User: What surface does my 63-residue minibinder cover? Its target is an Actinomycetota protein containing an extradiol ring-cleavage dioxygenase class III enzyme subunit B domain.

Target: MADRMPVLYLSHGAPPLADDPTWTRELAGWSADLPRPKAILVVSAHWEEAPLSIGATTTVPLVYDFWGFPERYYRVTYPAPGAPDLAAKVERLLRSTTTPVHRDPTRGLDHGAYVPLVEMFPSADIPVLQVSMPSLDPTELFDLGRKLAPLRDEGVLVIGSGFFTHNLSAMRTGVDGPPPSWSAEFDHWGAETLAAGDVDAVLDFENKAPGASLAHPRTEHFAPLFVALGAQTTGPTPRTVIDGYWFGLAKRSLQLD

Starting binder: MKKSEKLKKKLEQIDGLSEDIIEKIVKAFDSGEEDLVEKIRELLKDNEEAYIFVIFFLHKLFE

In silico complex, binder last:
């Protein structure tokens, strides 16, 4: 029995990524190798809100935060139990002094949470909570992760959910086609830098990484990685569990022990 | 560059997409038709990958 849960960073993909049988198999295999969590905490690229907000603690409708995709993506359900006990723990950990923590009792799971969770925990029987990113500042998000780290000792799987490179304007046709050079170069840099344990360089990626401005014209999909790195606190260098590309976007996903 | 010109350039990157279909999509976009997404869905009904690709690009154009 593991006493401490790992932390994950997921390249979650928009709902159509779940049509890729390689990706869905990789997620299912990944979850099968994890200790079973008592609860799951997700920080998603798709929820920015300041002050930090805690989502619904009961089962509420999903947030379909996309439009125009085939009808099947709007029929996806994930009726996971809410996590009211986890919400209370998060409030205590984050209500340190000066920054309020808000509740949004009607905010359901967005696709950054439910798309990978459908594949990883299809029975939808583990309580799930989302919290917002209150800013995109790397140091603030790393610190947020450090404050959440004690949850790992209480059976909580902490997930930062984004996409390792994310530029919708620069996606390439062909789901399995070769990636553009900016995506491949950023992905390679990220993999090498993470393998070297150079957290400071990852936090400073806008100044350090090749192709950073094309890989992340806005940083919200990379930013959940900063929360994940903070929640690890110390440990071995992150392990890549999923790599590769989807419409030219790098889908690197990591386990932090 | 105008959004319709950006859209046209993006559509031209799709292998096998005919010029006729590209022009119809751009025309529907320029006309401001309320049923744009439905027209694109019909025009690309036999190429769902292309349809999904176009919808992603439209999300960016309408931001």

Model: It covers mostly loops. The target presents a largely nonpolar patch of Pro16, Trp67, Phe69, Met171, Trp246 and Phe247, along with exposed backbone and the charged Asp19 and Arg72. The binder's fourth helix supplies most of the contact. All structures and binding effects here come from computation, not measurement.

User: Pick the word for binding with D30K: stronger or weaker?

Model: Neither; it is predicted to be about equal to the start. Binder position 30, on the second helix, makes no lasting contact with the target as Asp or Lys, which probably explains why reversing its charge matters little. The edit is not kept.

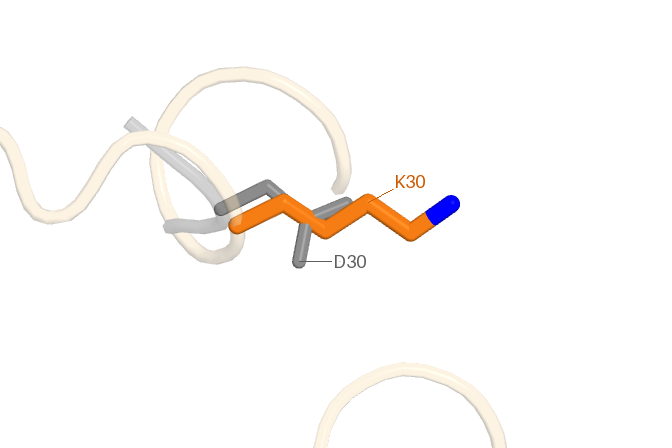
D30K, with the old side chain gray and the new one orange; target residues, blue in other close-ups, are too distant to appear. Only one of the repeated predictions is pictured each time, with dashes for its possible hydrogen bonds; the text counts only contacts that most of the models share.

User: Where does F53Q+F56M+K60L stand relative to the best design so far?

Model: Level with it in predicted binding, so the start stays. Binder Gln53 keeps target Phe247 but gives up Met171, Arg172 and Thr173. Binder Met56 trades target Ala14 for Phe247, and binder Leu60 lies against target Leu168 instead of Ser169. Gains and losses may cancel, but the individual effects cannot be separated.

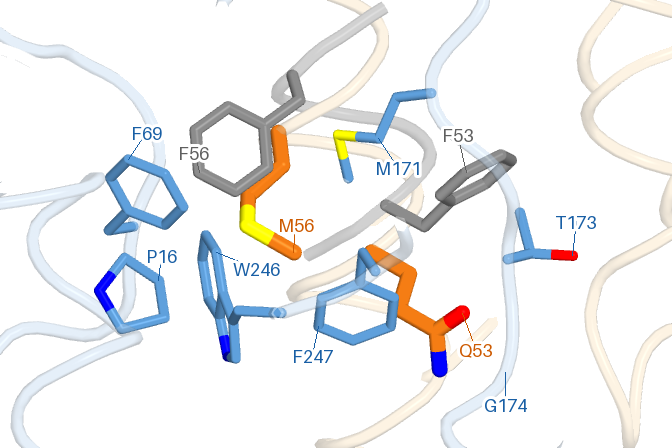
F56M and F53Q beside target Pro16, Phe69, Met171, Thr173, Trp246 and Phe247.

User: Is R41N worth pursuing for binding?

Model: Not for binding, which is predicted to be essentially unchanged. Binder Arg41, on the third helix, only grazes target Gly68, Phe69 and Pro70. The shorter Asn has no persistent contact, so those touches seem dispensable. Arg41 stays.

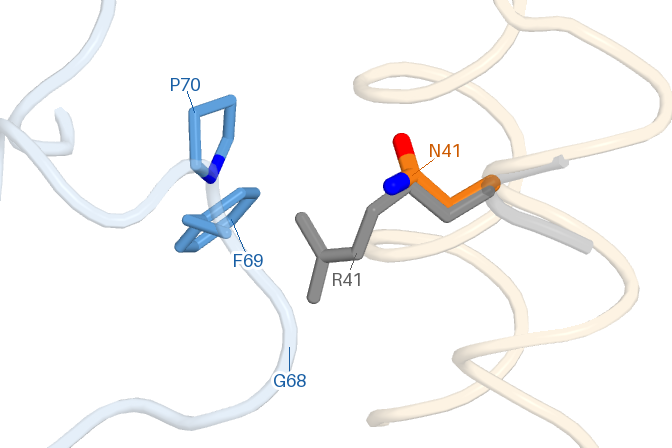
R41N near target Gly68, Phe69 and Pro70.

User: Does R41F weaken or strengthen the association?

Model: It weakens the predicted association and is dropped. Binder Phe41 loses the same light touches that Asn loses without penalty, so the contacts do not explain the difference.

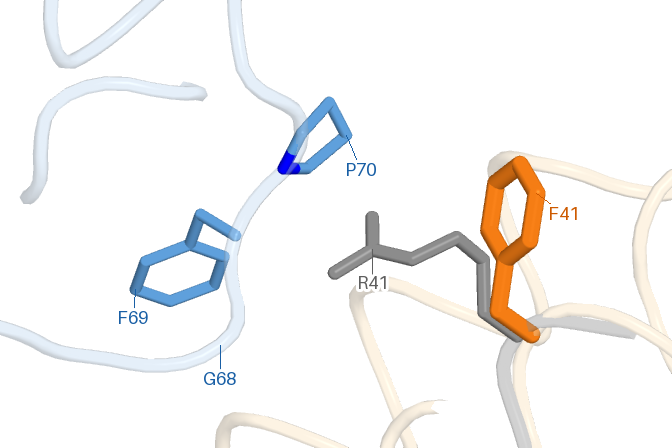
R41F near target Gly68, Phe69 and Pro70.

User: Does the F62N design bind more tightly than the best so far?

Model: No; predicted binding is weaker, and Phe stays. Binder position 62, near the end of the fourth helix, meets target Trp67 either way. A small polar amide is probably a poorer partner for that broad indole than an aromatic ring is.

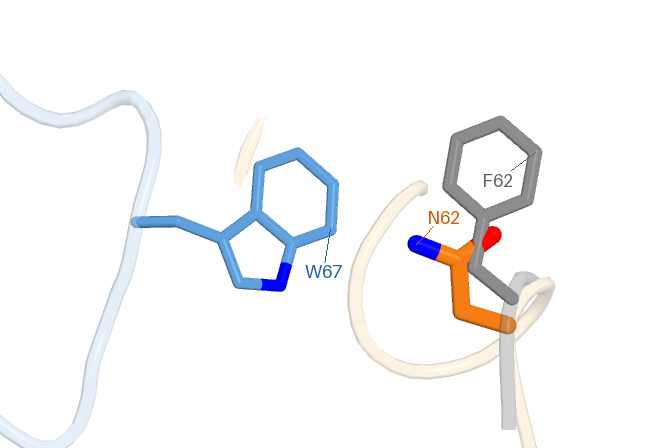
F62N beside target Trp67.

User: What does R41N+I55R+F62L do to affinity?

Model: It greatly reduces predicted affinity and is discarded. The binder cannot be placed reliably, so its new contacts are unknown. Beforehand, binder Ile55 rests on target Gly68 and Phe69, and binder Phe62 on target Trp67. Since R41N alone is neutral, suspicion falls on putting a long, charged side chain into close packing at 55, removing the ring at 62, or both.

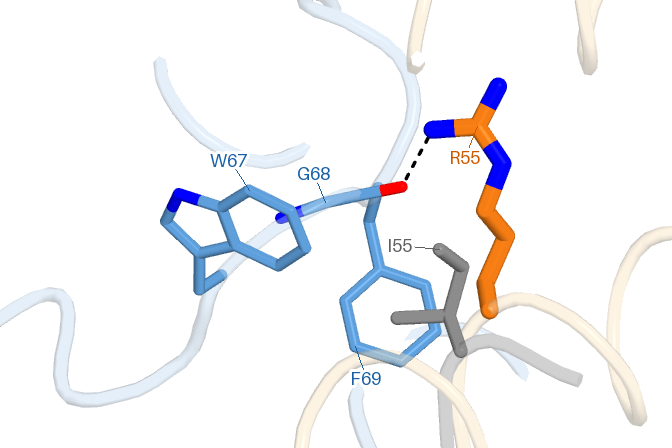
I55R with target Trp67, Gly68 and Phe69.

User: Stronger or weaker with E48F?

Model: Weaker, as modelled, so it is not kept. Binder Glu48, early in the fourth helix, touches target Pro70 and forms a salt bridge with Arg72, though it sits near the target's like-charged Asp19. Phe retains only the Pro70 contact. Losing the bridge may cost more than relieving the repulsion gains, or the bulky ring may suit this charged spot poorly.

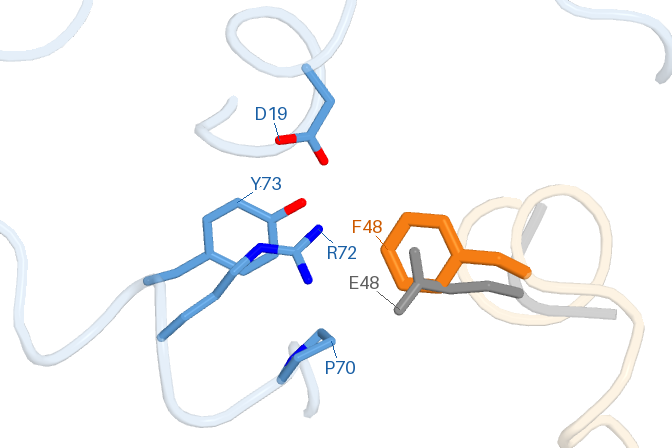
E48F among target Asp19, Pro70, Arg72 and Tyr73.

User: Where does Q13E+F56L+F62Y stand against the best design so far?

Model: Far ahead in predicted binding, and all three edits carry forward. Binder Leu56 keeps target Phe69, Met171 and Trp246, leaves Ala14 and Pro16, and picks up Phe247, perhaps fitting this nonpolar patch better. Binder Tyr62 preserves a ring against target Trp67 while adding a hydroxyl. Binder Glu13, on the first helix, brushes target Met171 and Arg172 as well as Thr173; its charge might complement that arginine, though no salt bridge appears. Binder Lys60 also gains target Leu168. No single edit can take the credit.

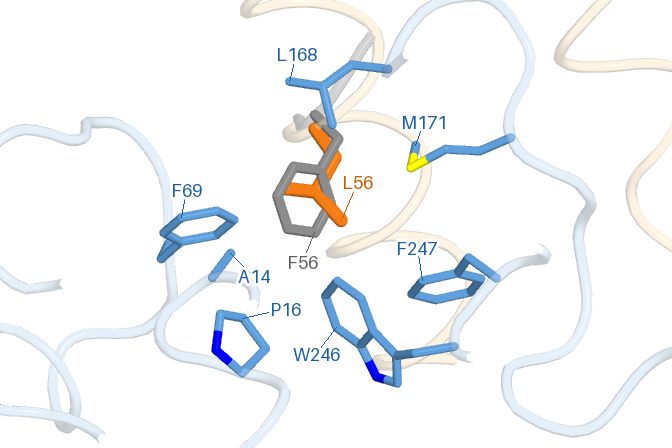
F56L among target Ala14, Pro16, Phe69, Leu168, Met171, Trp246 and Phe247.

User: Is K10A+E49L+F57N worth pursuing?

Model: No, it is predicted to bind far worse, and no dependable bound arrangement emerges. In the best design so far, binder Lys10 hydrogen-bonds to the backbone of target Ser169 and Met171. Binder Glu49 bonds to the backbone of target Val175 and touches Phe247, while binder Phe57 rests on target Ser169. Ala and Leu side chains cannot form such bonds, a plausible cause, although losing the ring at 57 may contribute.

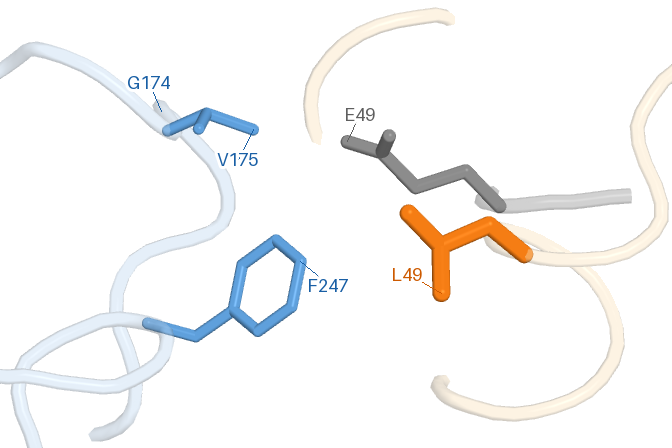
E49L with target Gly174, Val175 and Phe247.

User: Does E48D weaken or strengthen the association?

Model: It weakens it in the prediction, so Glu stays. Binder Asp48 keeps the salt bridge to target Arg72 and is no longer close to Asp19, but loses the packing against Pro70. Charge alone seems insufficient; Glu's extra methylene may provide useful reach.

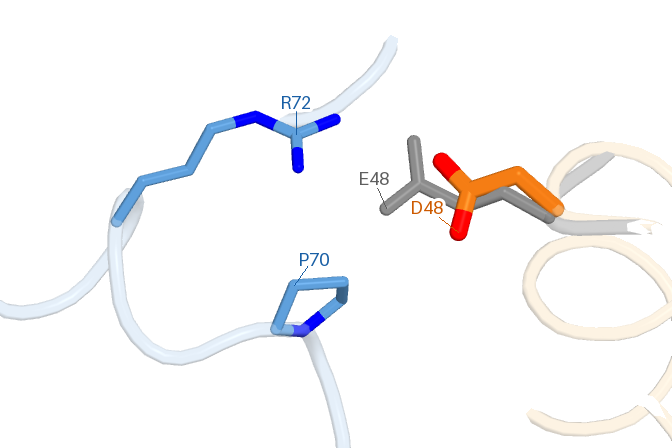
E48D beside target Pro70 and Arg72.

User: Does K10R+G16T+E48P bind more tightly than the best design so far?

Model: No, computed binding is essentially unchanged, and the edits are left behind. Binder Arg10 keeps the backbone bond to target Met171 but not Ser169, and binder loop position 16 stays out of steady contact. Binder Pro48 gives up all of Glu's contacts, while binder Ile52 gains target Phe69 and Phe247. That packing may compensate, so the salt bridge does not look indispensable.

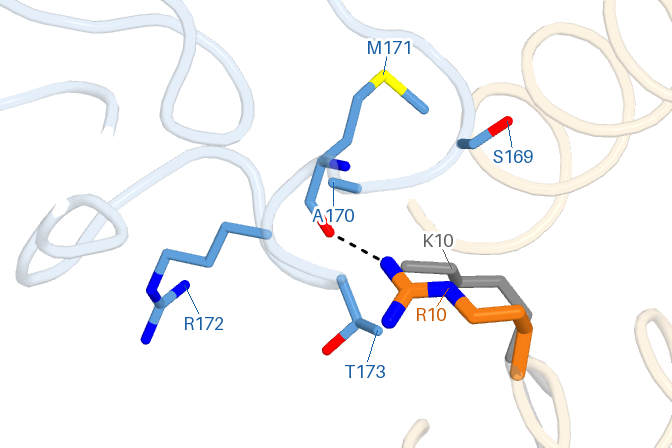
K10R beside the target stretch from Ser169 to Thr173.

User: What does E13I+F53L+L56V do to affinity?

Model: It sharply reduces expected affinity and is rejected. Binder Val56 loses target Trp246 and Phe247 while gaining Leu168. Binder Leu53 loses target Arg172, and binder Ile13 skims only target Thr173. Binder Lys60 also lets go of target Leu168 and Ser169. Shrinking two central side chains may leave the interface underfilled, despite a new backbone hydrogen bond between binder Asp15 and target Thr173.

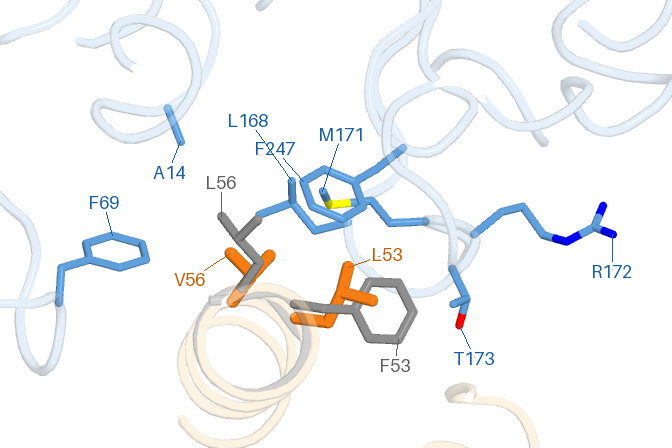
L56V and F53L among target Phe69, Leu168, Met171, Arg172, Thr173 and Phe247.

User: Which word fits binding with K60Y: stronger or weaker?

Model: Stronger, by prediction, and the edit carries forward. Binder Tyr60, on the fourth helix, meets target Leu168 and Ser169 just as Lys does. The partners are unchanged, so the gain may come from a broad, rigid ring covering that loop better than a flexible, charged chain.

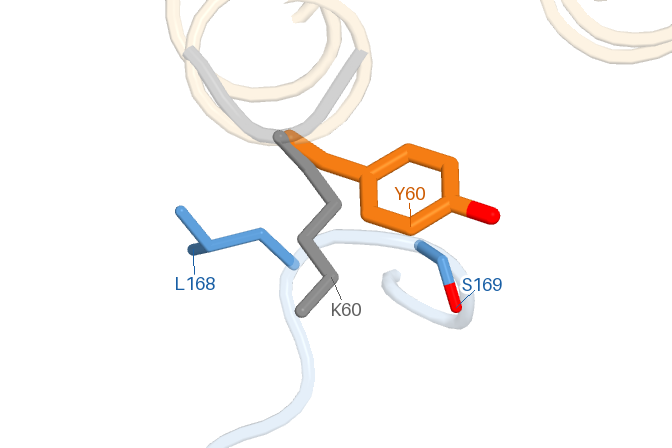
K60Y beside target Leu168 and Ser169.

User: Where does R41F+L56N+Y60K stand relative to the best design so far?

Model: Far behind in predicted binding, so it is set aside. Its placement is too uncertain to give new contacts. R41F is unfavorable alone, and Y60K undoes the gain beside target Leu168 and Ser169. L56N puts a polar amide where binder Leu56 meets target Phe69, Met171, Trp246 and Phe247. All three could contribute.

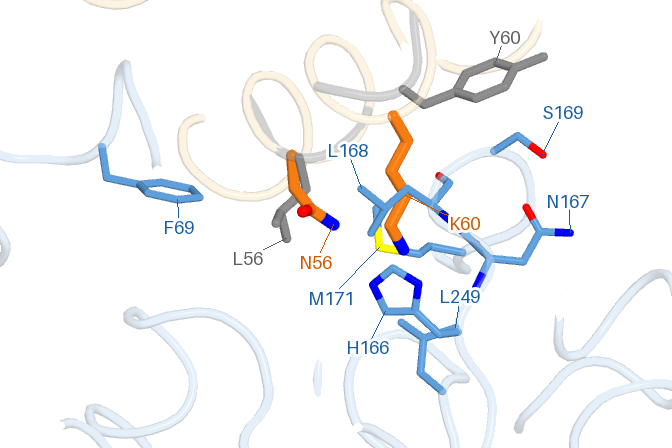
L56N and Y60K, laid onto the earlier design's pose, with target Phe69, Leu168, Ser169 and Met171.

User: Is I55T+L58K+Y60D worth pursuing for binding?

Model: No, it is expected to bind worse. Binder Thr55 still touches target Gly68 and Phe69, but binder Asp60 loses target Leu168. Binder Lys58 keeps Leu's contact with target Trp67 and adds a hydrogen bond to its backbone. That tryptophan also gains a bond from binder Glu33 but loses binder Tyr62. The added polar bonds apparently fail to repay the lost nonpolar packing.

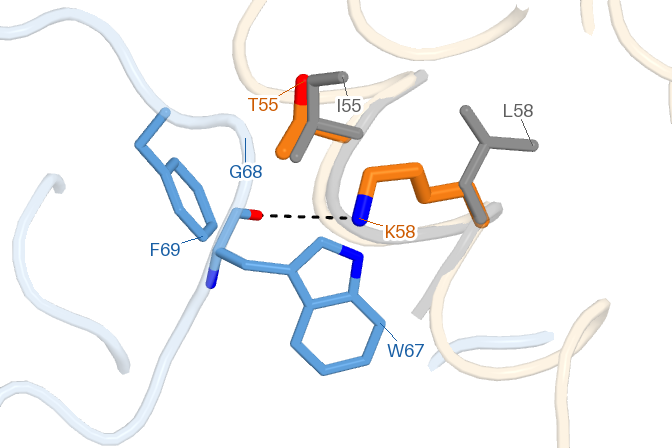
I55T and L58K beside target Trp67, Gly68 and Phe69.

User: Which design is best overall?

Model: The one carrying Q13E+F56L+K60Y+F62Y. It is predicted to bind far better than the start, with a confidently modelled interface.

Final binder: MKKSEKLKKKLEEIDGLSEDIIEKIVKAFDSGEEDLVEKIRELLKDNEEAYIFVILFLHYLYE

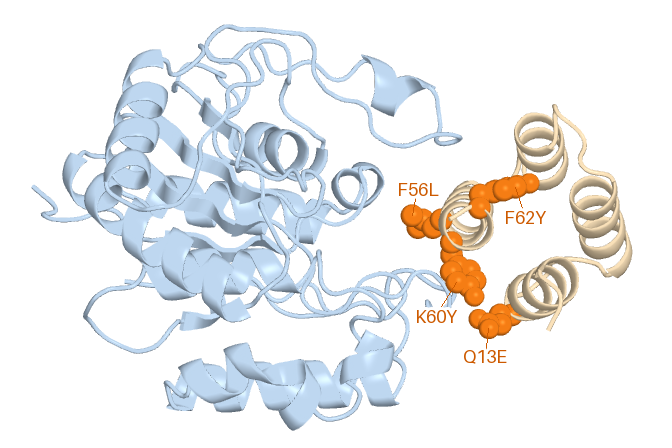
The final complex, with the target pale blue, the binder pale orange and the side chains changed by Q13E+F56L+K60Y+F62Y as orange spheres.

User: What does this target want from a binder?

Model: The predictions favor a helix with a nonpolar face against the target's loops. At its center, binder Leu56 meets target Phe69, Met171, Trp246 and Phe247, flanked by binder Phe53 and Ile55, although the evidence for these three comes from combined edits. Single edits support aromatic rings at binder position 60, against target Leu168 and Ser169, and at binder position 62, against target Trp67.

Around that face, the favored design keeps hydrogen bonds from binder Lys10, Glu49, Tyr51 and His59 to the target's backbone. At binder position 48, Glu does better than Asp or Phe beside target Pro70 and Arg72, though Pro is tolerated in one combination.

The predictions argue against Phe at binder position 41, Asn at 62, and combinations that strip the hydrogen-bonding side chains from 10 and 49. They also disfavor the combinations that put Arg or Thr at 55, Val or Asn at 56, or Asp at 60, where substantial, uncharged side chains with room for nonpolar packing fare best.